A leucine on an exposed strand sits at the centre of this site on UPF0548 protein At2g17695 from Arabidopsis thaliana, with neighbouring strands, loops and a helix around it. The binder is a nanobody (VHH) of 115 residues. Every structure and every judgement of binding here comes from computation, and none from experiment.

Target sequence: MVFLSWGRPSSEQQQQVINKTGTFNYDNKYRGVSSRSIAKLKEDSEIDKDGFLINHARVLVGSGRESYEKGKKALQNWKHFGMDWAFVDPATPVETGKKFCICVKEVLPWVMLPLQVVYVDESRKSRKGPAHFGYGSGTLQGHLLAGEEKFSIELDGNGEVWYEITSFSKPAHFLSFLGYPYVKLRQKHFARHSSEAVLKHVNAS

Starting nanobody: QLQLVESGGGLVQAGGSMRLSCAASRNIRINLIGWHRQAPGKQRELVAKIFVKNPTYADSVKGRFTISRDNTKNTVYLQMNSLKVEDTAVYYCAAYINVTQEYYWGQGTQVTVSS

The predicted pose of the binder on its target:
């Protein structure tokens, strides 16, 4: 089934999708796998054999601890969805187990894509050392794709702040299978617009 | 491709001042730009860098050096005051660009501080 809306989806419409959706639509053995490094994901032959496509983007968005904290808050407030053709309800908490929708405008209708937060990771080695904040979400029944996606902010050992998107996904519907080149293009557009949104937010006065 | 051209180096007496310039050959958005230096027999080290409006300095130059950026001229400057003999090095401009996901380096300019 596909969840559509002619206008910008309301919170009530999104909640109805969340209530109708089932469980994860990808194999349980891949639950949390998006938390792995990109190198480890690319080395896993089972991901490739099962038909997943790996996507990765890593963008410099700031420098220093203050920029890192702004980036972390941007993720917690869904500013990485700060664009006119995709959004998540900004009141959604970034918490393990939370079900939510990514709403995407496609030509005429909006598509509501159900997901669930699988994990939230945070690490800080010292006050001045590297830090990391990220979350991963997995697709639920009714999503057009099957897979998992991680969004993260990292303060590296050189004091640079990186926004990273890591995902593995495959078609979960005959429409996404038939239109897969278009899906791949939309994924690239999202990564670019999401990265620009985070960069803009971190560097706003 | 992008080229970074340093200028402003030369000979100066200890306690003096000097200003380095780095100009980019193309009008492309540079996300991070700064200066590194390499003294004879030593490893290259960060001097100063600026991301948008946020400068970062090595401890050895804090209070003496100032990095600034003129986006209208696509140029970054390093103002070096209270120069010491130990500041003698080749100074390299370096930039990171998100669009290309690459670092770019200039060919360097010599700064010599005499006692």
């Amino acid at each position: 089934m596909v969840f559509l809306s002619w206008g910008r989806p309301s919170s009530e419409q999104q909640q109805q999708v969340i209530n109708k959706t089932g469980t994860f639509n990808y194999d349980n053995k891949y639950r949390g796998v998006s938390s792995r490094s990109i190198a480890k994901l690319k080395e896993d032959s089972e991901i490739d054999k099962d038909g997943f496509l790996i996507n990765h983007a890593r963008v410099l968005v700031g420098s220093g601890r203050e920029s890192y904290e702004k980036g972390k808050k941007a993720l917690q407030n869904w500013k990485h969805f700060g664009m006119d053709w995709a959004f998540v309800d900004p009141a959604t908490p970034v918490e393990t187990g939370k079900k939510f929708c990514i709403c995407v405008k496609e030509v005429l209708p909006w598509v509501m894509l159900p997901l669930q937060v699988v994990y939230v990771d945070e690490s800080r080695k010292s006050r001045k050392g590297p830090a990391h904040f990220g979350y991963g979400s997995g697709t639920l029944q009714g999503h057009l794709l099957a897979g998992e996606e991680k969004f993260s902010i990292e303060l590296d050992g050189n004091g640079e702040v990186w926004y990273e998107i890591t995902s593995f996904s495959k078609p979960a519907h005959f429409l996404s299978f038939l239109g897969y080149p278009y899906v791949k293009l939309r994924q690239k557009h999202f990564a670019r617009h999401s990265s620009e949104a985070v960069l803009k937010h971190v560097n706003a006065s | 491709q992008l080229q970074l051209v340093e200028s402003g180096g030369g000979l100066v007496q200890a306690g003096g001042s000097m200003r380095l310039s780095c100009a980019a050959s193309r009008n492309i958005r540079i996300n991070l730009i700064g200066w590194h230096r390499q003294a004879p027999g030593k490893q290259r080290e960060l001097v100063a860098k600026i991301f948008v409006k946020n400068p970062t300095y090595a401890d050895s130059v804090k209070g003496r050096f100032t990095i600034s950026r003129d986006n209208t001229k696509n140029t970054v400057y390093l103002q070096m005051n209270s120069l010491k003999v130990e500041d003698t090095a080749v100074y390299y401009c370096a930039a990171y660009i998100n669009v290309t996901q690459e670092y770019y380096w200039g060919q360097g300019t010599q700064v010599t501080v005499s006692s």

Residues are numbered sequentially along each chain, without an antibody numbering scheme. The central leucine is target L60, and all three binding loops meet it: L32 from CDR1, F51 from CDR2, and Y96 and N98 from CDR3. Each step makes one or two replacements in the template, the best design so far.

## Step 1: K49->H and N98->A

Together, K49->H and N98->A appear to impair predicted binding severely. In the template, K49 of CDR2 forms a salt bridge with target E160 and a hydrogen bond to the backbone of target N158. Binder N98 lies against target V59 and L60 and hydrogen-bonds to the L60 backbone.

Histidine is shorter than lysine and mostly neutral, while alanine has no polar side chain. The variant cannot be placed reliably on the target, and the blame cannot be divided between the two replacements. Neither is kept.

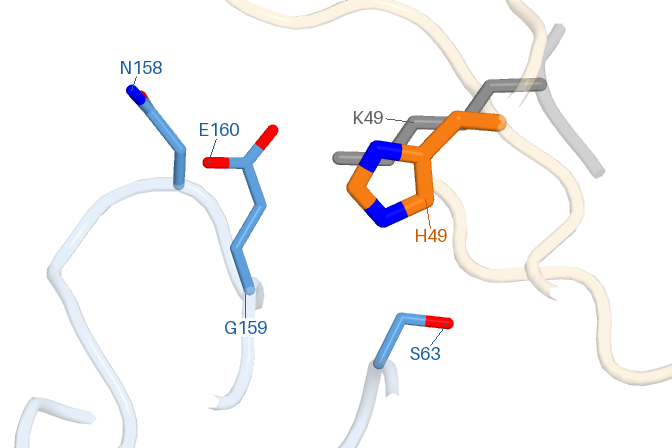
Binder K49->H, with the old side chain in gray, the new one in orange, and target S63, N158, G159 and E160 in blue. Each close-up shows one of several predicted models, with close polar atoms joined by dashes; a bond that most other predictions lack is treated as absent in the text.

## Step 2: K49->L

K49->L in the binder is expected to lower affinity sharply. Leucine preserves some of lysine's hydrocarbon bulk but lacks the charged tip that reaches target E160 and N158, and no dependable complex emerges. Since this replacement stands alone, it suggests that those polar contacts anchor the interface. The template keeps K49.

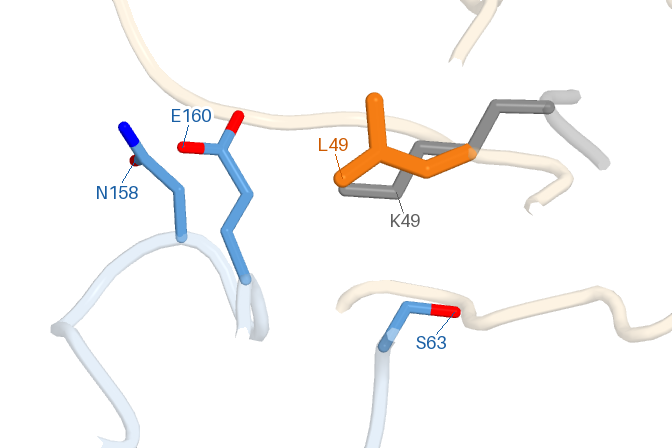
Binder K49->L beside target S63, N158 and E160.

## Step 3: N31->M and F51->Q

Under N31->M and F51->Q, modelled affinity moves steeply downward. Binder N31, in CDR1, only grazes target L60 and L199, whereas F51 covers target L60, V61, G62 and N203. Polar glutamine may suit that surface poorly, or methionine may crowd its edge. With the variant's placement uncertain, neither explanation can be singled out. Both replacements are dropped.

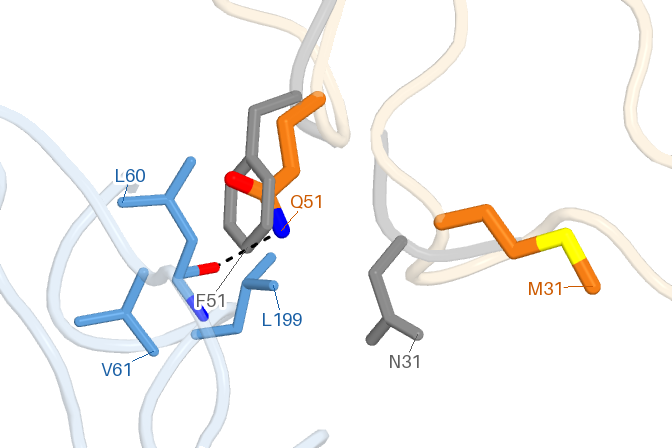
Binder F51->Q and N31->M near target L60, V61 and L199, with the old binder laid onto the new pose.

## Step 4: F51->V

Variant F51->V behaves as a greatly improved binder in the prediction. Valine keeps contact with target L60 and G62, gives up V61 and N203, and reaches S63. Elsewhere, binder R29 gains a salt bridge with target E196, while binder Q101 loses its hydrogen bond to the backbone of target R58.

A compact hydrophobic side chain may let the nanobody settle differently against the strand, bringing CDR1 within reach of the helix. A replacement can thus matter well beyond its own neighbours. This variant becomes the template.

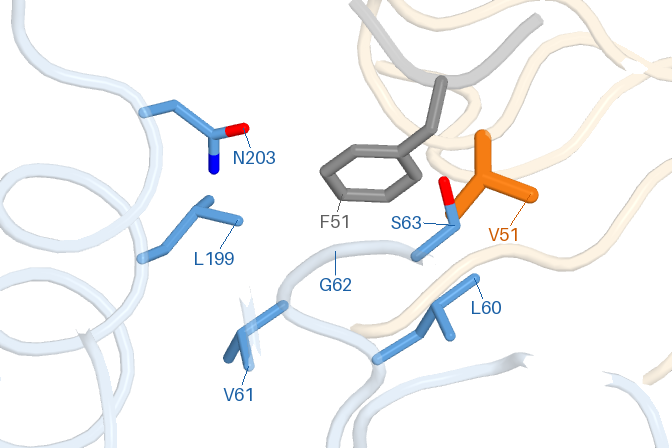
Binder F51->V among target L60, V61, G62, S63, L199 and N203.

## Step 5: N31->D

Introducing N31->D into the binder increases its computed affinity. Aspartate has nearly the shape of asparagine and makes the same glancing contact with target L60 and L199, so the contacts do not explain the gain. The added charge might influence how CDR1 sits. D31 is carried forward.

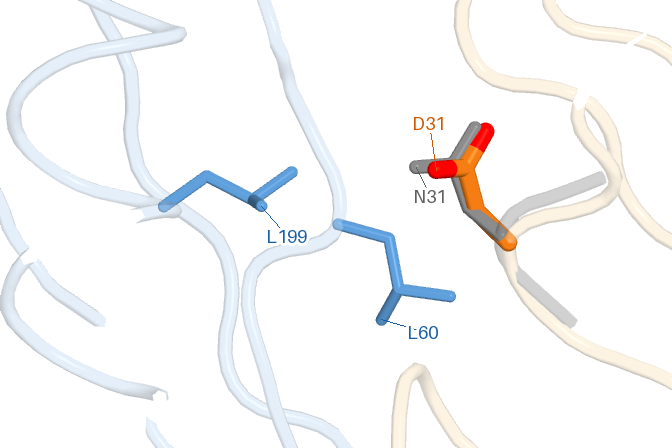
Binder N31->D next to target L60 and L199.

## Step 6: V52->P and T56->Y

The pair V52->P and T56->Y appears to weaken modelled binding greatly. Both lie in CDR2. Proline rests on target N203 as valine does. Where threonine merely brushes target S63, tyrosine lies against it and hydrogen-bonds to its backbone and to target S67.

Binder K49 trades its hydrogen bond to target N158 for one to S63, and binder N54 takes over from K53 in bonding to target N203. The new bonds bring no net benefit, perhaps because proline strains the loop or tyrosine displaces K49. The template is unchanged.

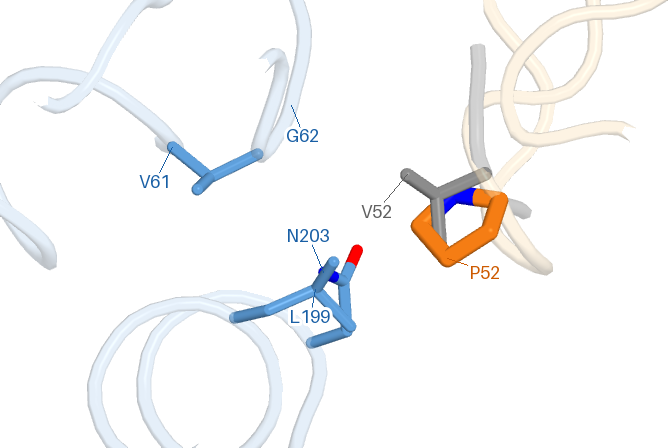
Binder V52->P with target V61, G62, L199 and N203.

## Step 7: T56->Y and Y103->R

T56->Y with Y103->R is expected to lower affinity slightly. Y56 makes the same contacts as in step 6, and binder K49 again swaps target N158 for S63. In CDR3, Y103 only skims target E160 and W162, whereas arginine forms a salt bridge with E160. Binder V52 also reaches target L199.

The repeated change at K49 points to the bulky Y56 as its cause. The milder loss could reflect the absence of proline, the new salt bridge, or both. The pair is not kept.

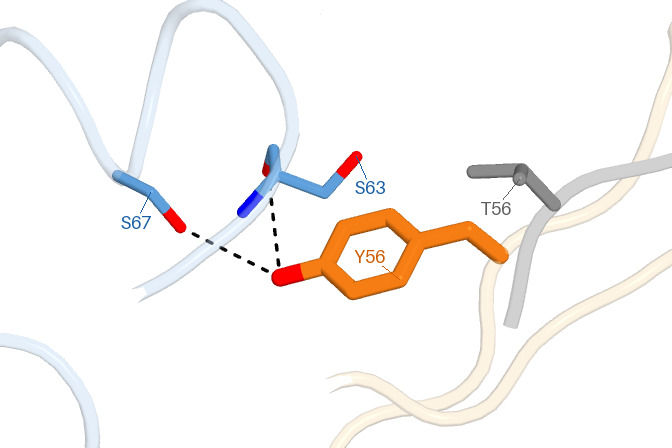
Binder T56->Y beside target S63 and S67.

## Step 8: I33->M and Y103->R

Under I33->M and Y103->R, predicted affinity moves upward. R103 again pairs with target E160, and this time binder K49 keeps its bond to target N158. Position 33, in CDR1, makes no lasting target contact with either side chain.

CDR2 adjusts as well. K49 and T56 engage target S63, V51 loses touch with target L60 and S63, and N54 replaces K53 in bonding to target N203. A second positive charge at E160 is a plausible source of the gain, although an indirect effect of methionine cannot be excluded. Both replacements enter the template.

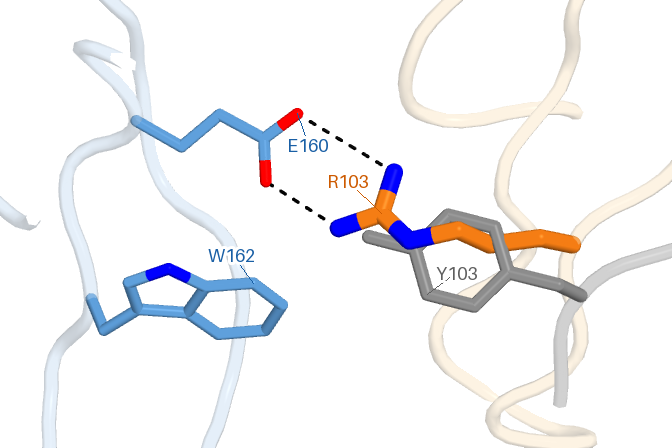
Binder Y103->R with target E160 and W162.

## Step 9: R29->I

Variant R29->I is modelled as a badly compromised binder. The salt bridge from CDR1 to target E196 disappears, and isoleucine finds no stable partner. Binder V51 regains target L60 and S63, while binder K49 and T56 loosen their hold on S63. The likely lesson is that reaching this helix takes a long, positively charged side chain. R29 stays.

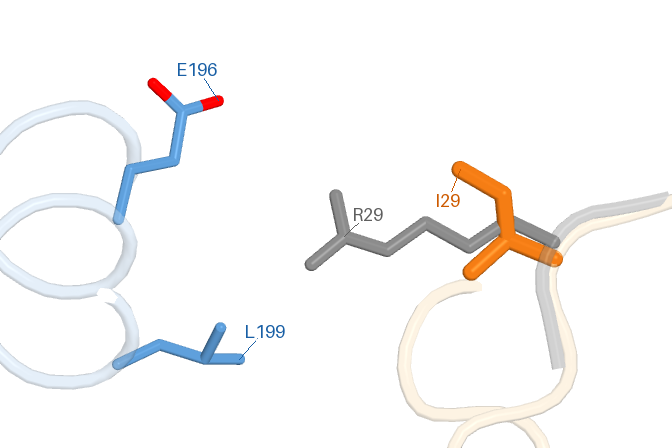
Binder R29->I near target E196 and L199.

## Step 10: V51->L and N98->I

Introducing V51->L and N98->I decreases predicted affinity by a wide margin. In the template, V51 sits against target G62, and N98 bonds to the backbone of target L60. Leucine may be too long for the first spot, and isoleucine cannot form a side-chain hydrogen bond at the second. No trustworthy arrangement is available to separate these ideas, and both replacements are discarded.

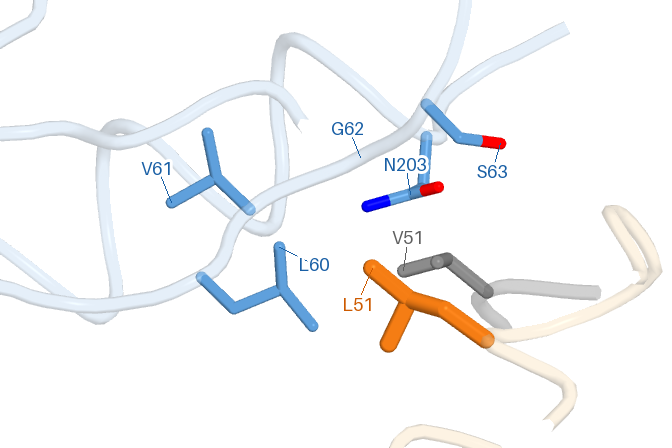
Binder V51->L among target L60, V61, G62, S63 and N203.

## Step 11: T56->D

T56->D appears to have essentially no effect on computed binding. Like threonine, aspartate touches target S63 and hydrogen-bonds to it, although binder K49 no longer leans on that serine. Either small polar side chain seems able to do this job. With nothing gained, the template retains T56.

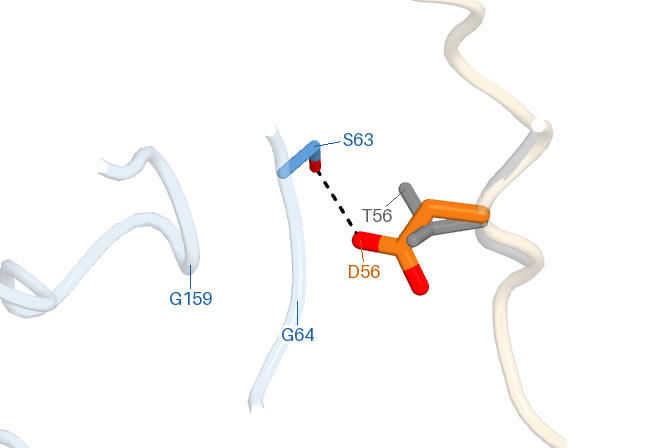
Binder T56->D beside target S63, G64 and G159.

## Step 12: N54->T

N54->T in the binder is expected to leave affinity about intact. This CDR2 position loses its hydrogen bond to target N203, and threonine makes only faint contact with target S63, S67 and N203. Among other shifts, binder K53 recovers its bond to the N203 backbone and binder V51 regains target L60 and S63, which may offset the loss. N54 remains in the template.

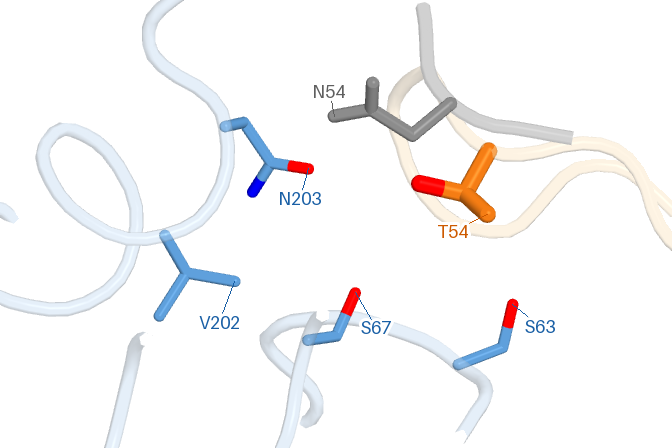
Binder N54->T with target S63, S67, V202 and N203.

## Step 13: V52->G

Under V52->G, modelled affinity moves downward. Valine rests against target N203, which glycine hardly reaches. Binder T56 also loses its hydrogen bond to target S63, while the backbone of binder N54 gains one. Removing the side chain probably costs packing against the helix and makes CDR2 more flexible. V52 is retained.

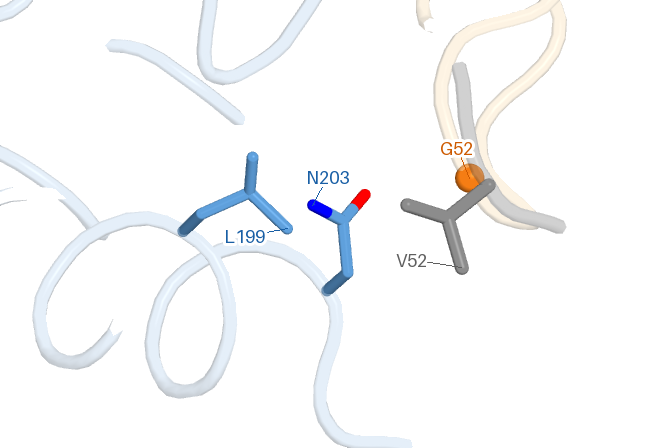
Binder V52->G near target L199 and N203.

## Step 14: R29->Y

Variant R29->Y behaves as a much poorer binder in the calculation. Tyrosine is large and can form hydrogen bonds, but it cannot reproduce the salt bridge with target E196, and the nanobody has no convincing placement. Read alongside R29->I, this suggests that charge matters more than bulk here. The template keeps its arginine.

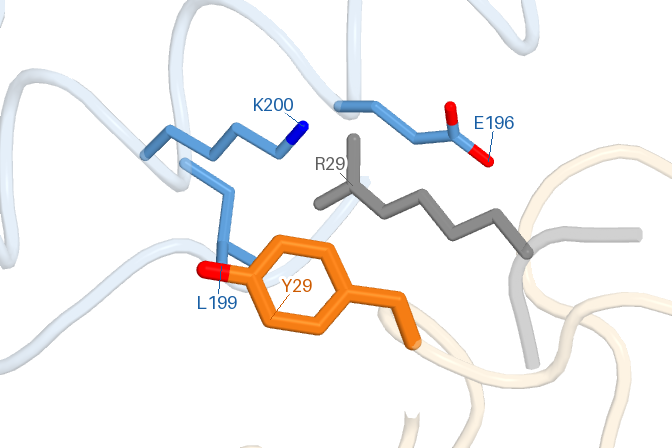
Binder R29->Y near target E196, L199 and K200, with the old binder laid onto the new pose.

## Step 15: N98->M

Introducing N98->M greatly decreases predicted affinity. Asparagine both touches target V59 and L60 and hydrogen-bonds to the L60 backbone. Methionine offers a longer, nonpolar side chain, and the resulting complex is too uncertain to interpret. The short amide is probably what this spot needs, which also fits the alanine and isoleucine variants, though each of those carries a second replacement. N98 stays.

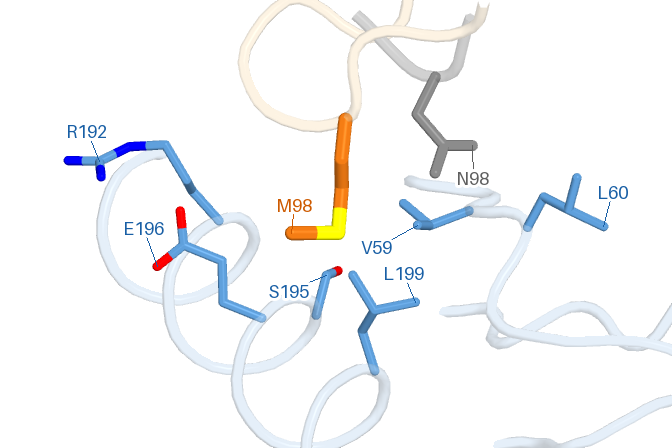
Binder N98->M with target V59, L60, R192, S195, E196 and L199.

## What the target wants

The best design is the template from step 8, carrying N31->D, I33->M, F51->V and Y103->R. It is predicted to bind far better than the starting nanobody, and its interface is modelled with confidence.

Final nanobody: QLQLVESGGGLVQAGGSMRLSCAASRNIRIDLMGWHRQAPGKQRELVAKIVVKNPTYADSVKGRFTISRDNTKNTVYLQMNSLKVEDTAVYYCAAYINVTQERYWGQGTQVTVSS

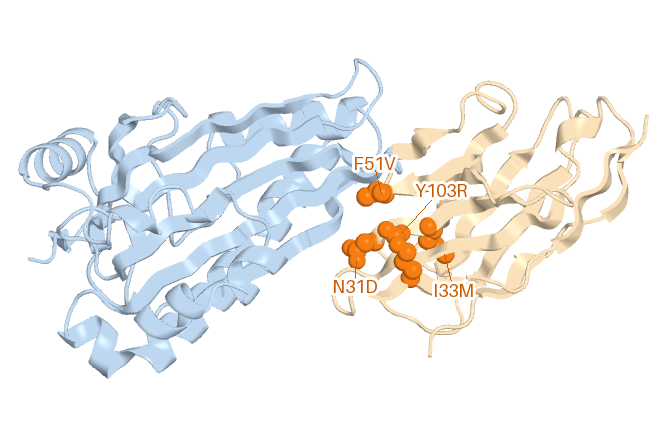
The whole final complex, with the target in pale blue, the binder in pale orange, and side chains that differ from the start as orange spheres.

The predictions favor a hydrophobic centre held in place by specific polar contacts. Binder L32 and Y96 cover target L60, with Y96 also meeting target W162, while binder N98 bonds to the strand's backbone. Around this centre, long positive side chains answer the target's glutamates: R29 pairs with E196, and K49 and R103 with E160.

In CDR2, the predictions favor compact valines at 51 and 52, against target G62 and N203. There is some freedom among small polar residues, with asparagine or threonine at binder position 54 and threonine or aspartate at 56. Aspartate is preferred to asparagine at binder position 31 for reasons the contacts do not reveal, and the separate value of M33 is unknown.

The replacements to avoid are those that remove the charge from binder position 29 or 49, the amide from 98, or the side chain from 52. Glutamine or leucine at 51, methionine at 31, proline at 52 and tyrosine at 56 also deserve caution, though each is seen only alongside another replacement.